The surface this binder covers, on a chitinase from Pseudomonadota, is a patchwork of helices, loops and short stretches of strand, where nonpolar side chains lie among charged ones. Against it sits a 73-residue minibinder that makes contact mainly through two helices.

Here is the target: MTPEWSRPEKIDTIGEREKPVSIDTTPDERRALAGRFRLLAVDALSAELVVRRDAAGILVTGTVRGSVVQPCSVTGDPVPAKVDEPVALRFVEPSTHGGDEEIELSEDSLDTIEIEGGTIDLGEAAAETMALSLDPFPRSPNAATVLKEAGVISEDEARPLGALAGLKAKLEGKG

And here is the starting binder: PARIVLRRLERAFEGMRELLRELYAAARGIKDPELRERLMRRLENSWERFEEFYEFKRRIFLRRRRRERRRRR

Every structure and every shift in binding comes from computation, not experiment. Each round makes replacements in the best design so far, which we call the template.

We begin in the binder's first helix with p.Val5Arg. The valine has no lasting contact with the target. This replacement is predicted to strengthen binding, and it enters the template. Arg5 forms a salt bridge with target Asp111, so the gain probably comes from a long, positive side chain reaching a carboxylate that valine cannot engage.

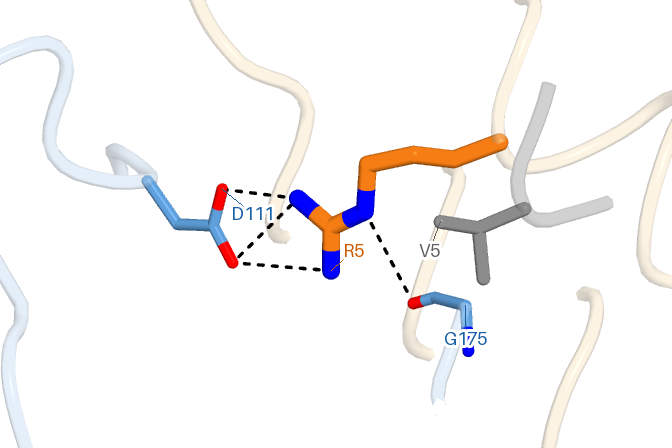
Here is p.Val5Arg near target Asp111 and Gly175, with the old side chain gray, the new one orange and target residues blue. In every panel, a dashed line is a polar contact in that particular model; only those that persist from model to model count as bonds in the text.

Farther along that helix comes p.Ala26Arg, where the alanine only grazes target Val152. The variant is superior by the score, and we keep it. Arg26 lies against Val152, hydrogen-bonds to its backbone and pairs with target Glu157. Both parts of arginine seem useful here, the hydrocarbon stem and the charged tip.

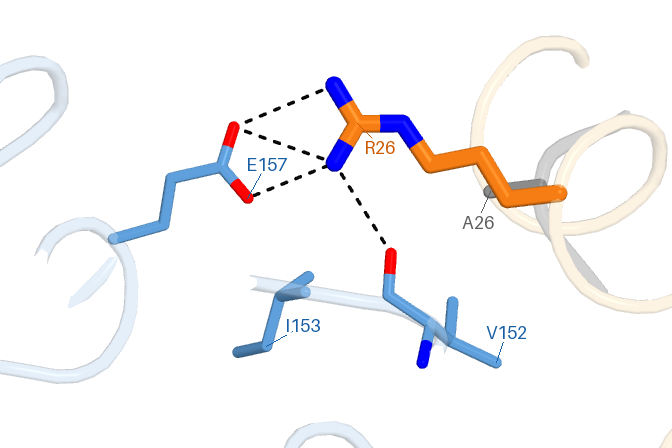
The replacement p.Ala26Arg appears with target Val152, Ile153 and Glu157.

Round three combines p.Leu20Trp in the first helix with p.Phe50Val in the second. The leucine rests on target Phe137, the phenylalanine on target Pro136. Together they are predicted to strengthen binding, and both carry forward. Trp20 has no stable partner, while Val50 meets target Ser73 and Phe137. The binder shifts, bringing its Leu9 onto Pro136 and its Ala12 and Phe13 onto Phe137. That reseating may be the benefit, though we cannot credit either replacement alone.

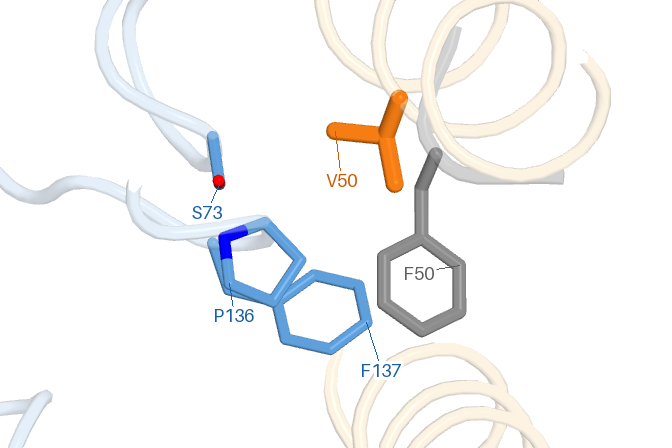
We see p.Phe50Val beside target Ser73, Pro136 and Phe137.

Next is p.Arg64Trp, in the second helix. On the target, this arginine touches Leu89, Asp111, Ile113 and Leu132, hydrogen-bonds to Thr129 and the Ala125 backbone, and forms a salt bridge with Glu128. Predicted binding is about the same, so the template stands. Tryptophan covers much the same patch and hydrogen-bonds to Glu128. Its broad ring may make up for the lost charge pairing.

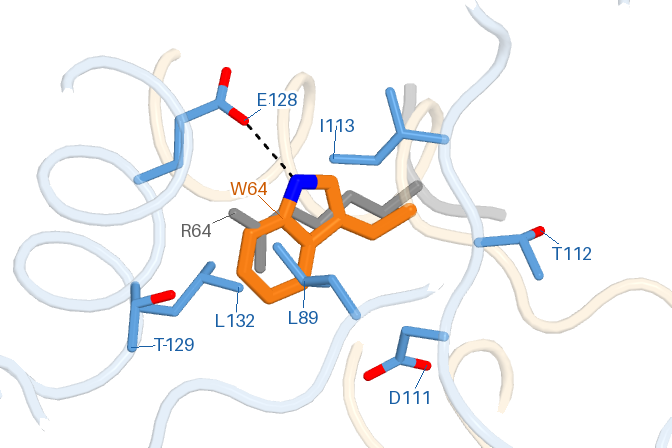
Target Leu89, Asp111, Ile113, Glu128 and Leu132 surround p.Arg64Trp.

Round five tries p.Phe61Leu, at a second-helix residue that leans on target Leu132. The result is inferior by the score and is set aside. Leucine still reaches Leu132, so the partners alone explain little; perhaps the smaller side chain covers it less fully.

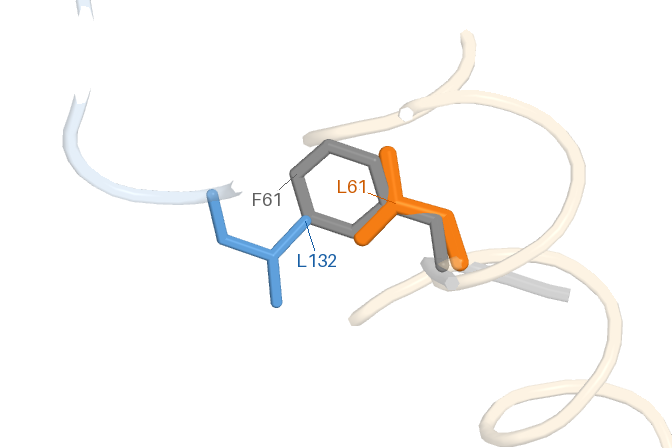
This view shows p.Phe61Leu with target Leu132.

Back in the first helix, we pair p.Arg5His with p.Ala27Ile. The arginine holds its salt bridge to target Asp111, and the alanine just brushes target Val152. The pair is predicted to weaken binding greatly, and we drop it. Ile27 does settle against Val152, but His5 loses Asp111, and binder Met16, Ile30 and Leu43 lose contacts too. Histidine is shorter and mostly neutral, which plausibly explains part of the cost; the bulkier isoleucine may contribute as well.

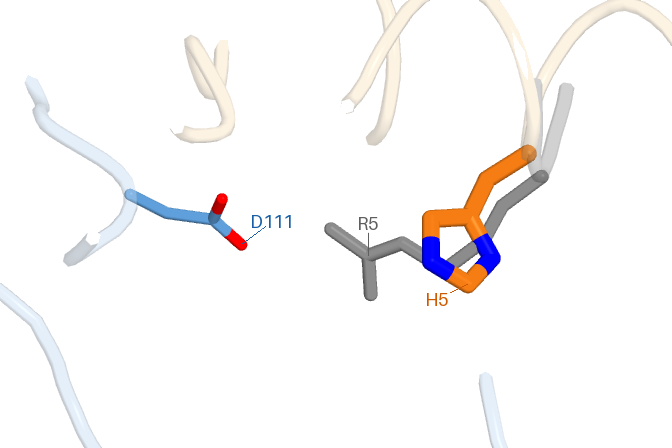
The replacement p.Arg5His is drawn with target Asp111.

Round seven takes p.Arg5Thr with p.Lys57Gln. Arg5 again starts out paired with target Asp111, while Lys57, in the second helix, touches target Leu132 and hydrogen-bonds to the backbone there and at Leu134. By the score this variant is inferior, leaving the template as it is. Thr5 makes no lasting contact, whereas Gln57 bonds to the backbone of target Ala131 and Leu134 and touches Leu132 and Pro136. The missing salt bridge is the likelier cause, although the round does not isolate it.

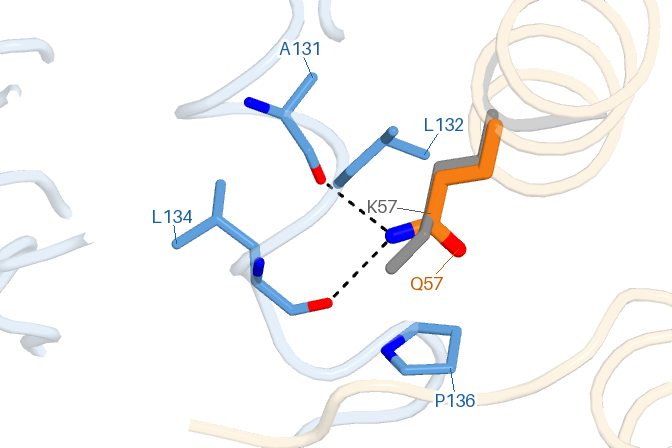
Here p.Lys57Gln sits among target Ala131, Leu132, Leu134 and Pro136.

Now consider p.Ala12Phe, p.Arg26Asn and p.Leu39Pro together. Ala12 contacts target Phe137, Arg26 engages target Val152 and Glu157, and Leu39, in the second helix, also touches Val152. Binding is predicted to weaken sharply, and none is kept. The variant cannot be placed reliably on the target, so we have no new contacts to read. Proline may disrupt the helix, phenylalanine may crowd the interface, and asparagine lacks the charge for a salt bridge.

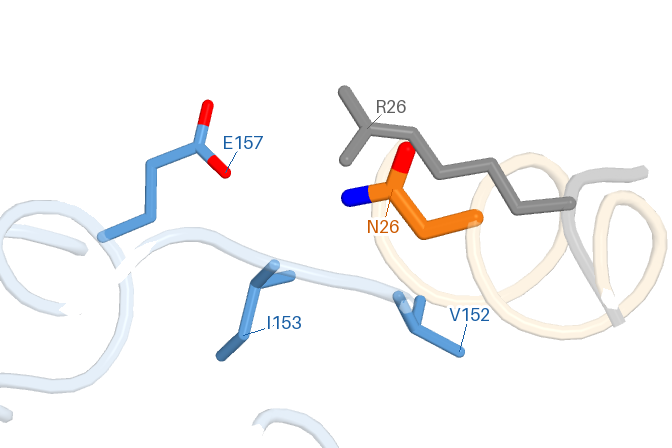
We see p.Arg26Asn with target Val152, Ile153 and Glu157.

Round nine joins p.Phe56Ile to p.Lys57Gln, neighbours in the second helix. The phenylalanine lies against target Arg36 and Phe37, and the lysine has its backbone bonds to target Leu132 and Leu134. This combination is superior by the score and becomes the template. Ile56 retains Phe37, and Gln57 again bonds to the backbone of target Ala131 and Leu134. A compact nonpolar residue beside a neutral amide may simply fit better. Their shares are unknown, but the result adds to our suspicion of p.Arg5Thr in round seven.

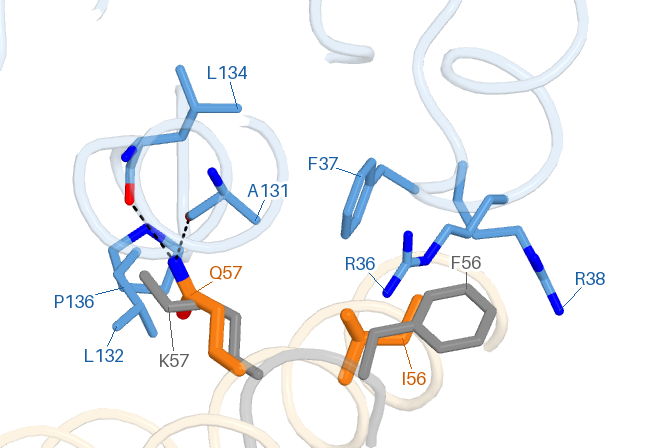
Both p.Phe56Ile and p.Lys57Gln appear with target Arg36, Phe37, Ala131, Leu132 and Leu134.

Then come p.Glu22Arg and p.Tyr54Phe, one in each helix, at residues with no regular contact with the target. They are predicted to weaken binding and are discarded. Neither new side chain finds a partner, but the binder moves, and its Arg26 loses target Val152 and Glu157. Apparently a replacement can do harm indirectly, by changing how the binder sits.

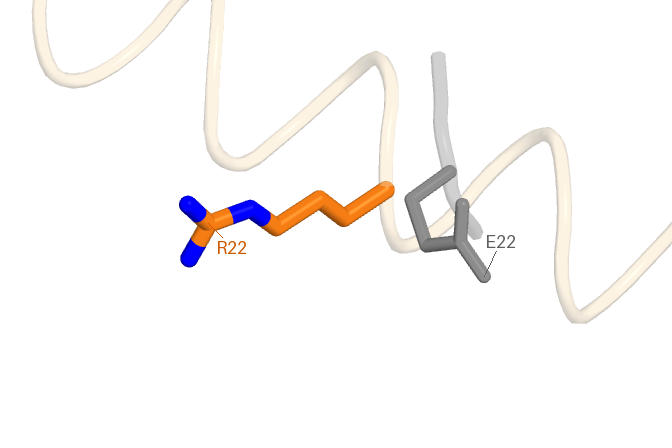
The replacement p.Glu22Arg is shown with no target residue near enough to draw.

Round eleven brings p.Met16Arg and p.Phe53Gly. The methionine, in the first helix, touches target Ser73 and Phe137; the phenylalanine, in the second, touches target Phe37, Leu134 and Pro136. The score is essentially level, and we stay with the template. Arg16 keeps Phe137 but approaches the like charge of target Arg139, and Gly53 gives up the ring's contacts. Binder Arg64 gains a salt bridge with target Asp111, which may compensate, or the ring may matter less than its contacts suggest.

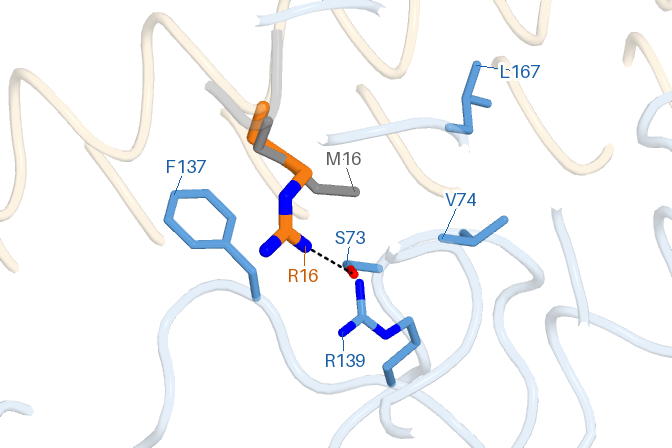
This is p.Met16Arg near target Ser73, Val74, Phe137 and Arg139.

Along the second helix we now make p.Glu52Trp and p.Ile60Asn. The glutamate forms a salt bridge with target Arg38, and the isoleucine rests against target Glu128 and Leu132. The variant is far inferior by the score and goes no further. No trustworthy bound arrangement emerges. Removing a charge pair and putting a polar amide against leucine could each be costly, and we cannot separate them.

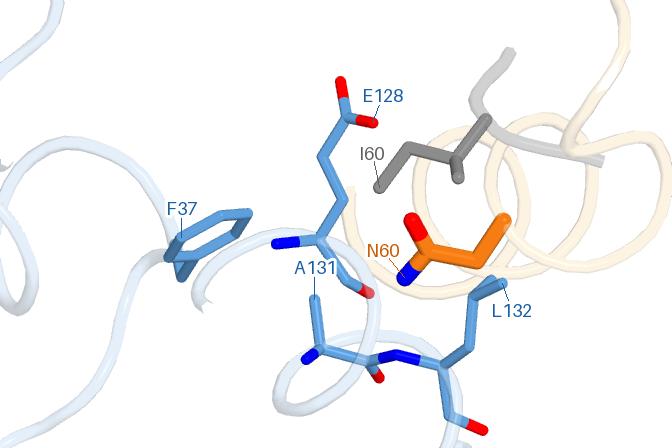
With the variant laid onto the earlier design's pose, p.Ile60Asn appears beside target Phe37, Glu128, Ala131 and Leu132.

Round thirteen is p.Arg64Asn. The arginine still spans the target patch around Leu89, Ile113 and Leu132, with its hydrogen bonds and its salt bridge to Glu128. Predicted binding hardly changes, and the template holds. Asparagine keeps only a contact with target Asp111, alongside a backbone-to-backbone hydrogen bond with target Thr112. Since tryptophan is tolerated too, this position seems to depend little on any particular side chain.

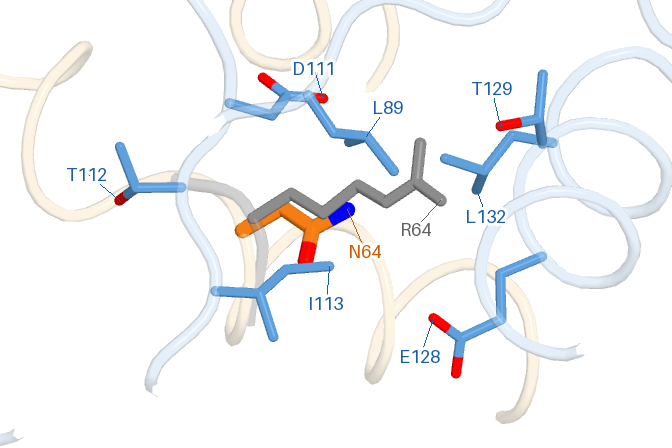
Here is p.Arg64Asn with target Leu89, Asp111, Thr112, Ile113 and Glu128.

In round fourteen, p.Leu35Arg accompanies p.Arg64Trp. Leu35, early in the second helix, touches target Ala150, and Arg64 has the contacts just described. The variant roughly ties with the template by the score and is not adopted. Arg35 has no settled partner, while Trp64 behaves as in round four. The simplest reading is that neither matters much in this setting.

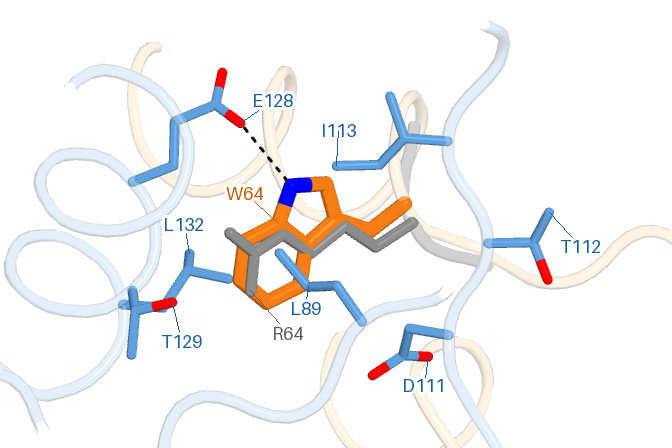
The replacement p.Arg64Trp is seen among target Leu89, Ile113, Glu128, Thr129 and Leu132.

Round fifteen combines p.Leu35Arg, p.Ser46Gly and p.Phe53Gly, all in the second helix. On the target, the leucine touches Ala150, the serine touches Val74 and bonds to the backbone of Val74 and Gly76, and the phenylalanine meets Phe37, Leu134 and Pro136. The set is predicted to strengthen binding, and we keep it. Arg35 now hydrogen-bonds to the Ala150 backbone, while the glycines only skim the surface. Elsewhere, binder Leu9 gains target Phe137, binder Trp20 reaches target Val74, and binder Arg49 bonds to the backbone of target Cys72. Removing bulk may let these residues settle closer, but no single replacement can claim the gain.

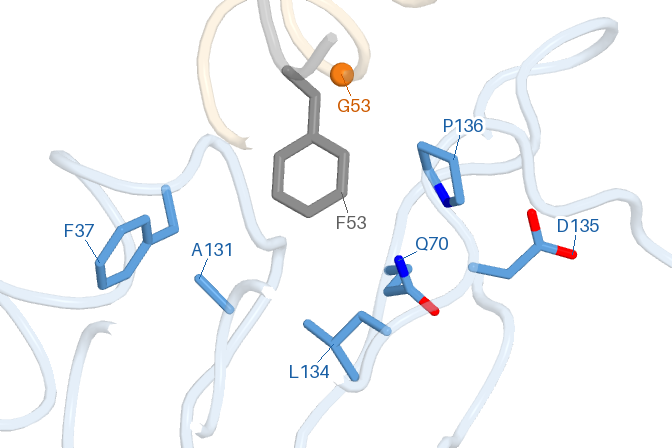
We see p.Phe53Gly with target Phe37, Leu134, Asp135 and Pro136.

That design is the best overall, far superior to the start by the score, and its interface is modelled with confidence. It carries p.Val5Arg, p.Leu20Trp, p.Ala26Arg, p.Leu35Arg, p.Ser46Gly, p.Phe50Val, p.Phe53Gly, p.Phe56Ile and p.Lys57Gln.

Its sequence is: PARIRLRRLERAFEGMRELWRELYARARGIKDPERRERLMRRLENGWERVEEGYEIQRRIFLRRRRRERRRRR

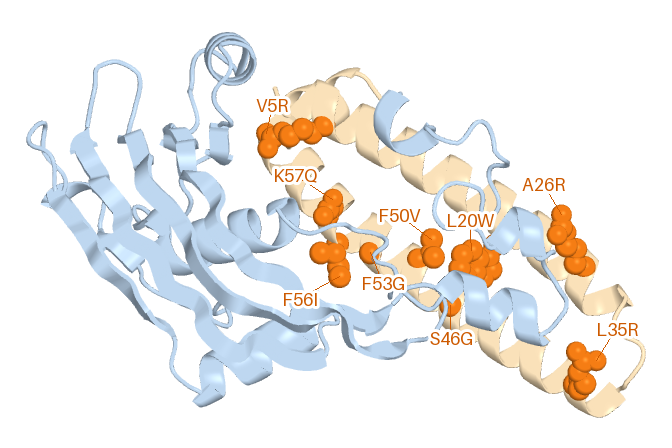
The whole final complex shows the target in pale blue and the binder in pale orange, with side chains that differ from the start as orange spheres.

So what does this target want? The predictions favor a nonpolar face over target Pro136 and Phe137, supplied by binder Leu9, Ala12, Phe13, Met16, Val50 and Tyr54. They also favor covering target Leu132 with binder Ile60 and Phe61, and setting Ile56 on target Phe37 beside a Gln57 that bonds to backbone. Around that core, the clearest gains come from arginines at binder positions 5 and 26, facing target Asp111 and Glu157, while binder Glu52 complements target Arg38.

Binder position 64 tolerates very different side chains despite its extensive contacts, and positions 46 and 53 can be glycine, at least alongside Arg35. The predictions argue against trading Phe61 for leucine and, less certainly because those replacements come in groups, against removing the charges at 5, 26 or 52, making position 60 polar, or putting proline into the second helix.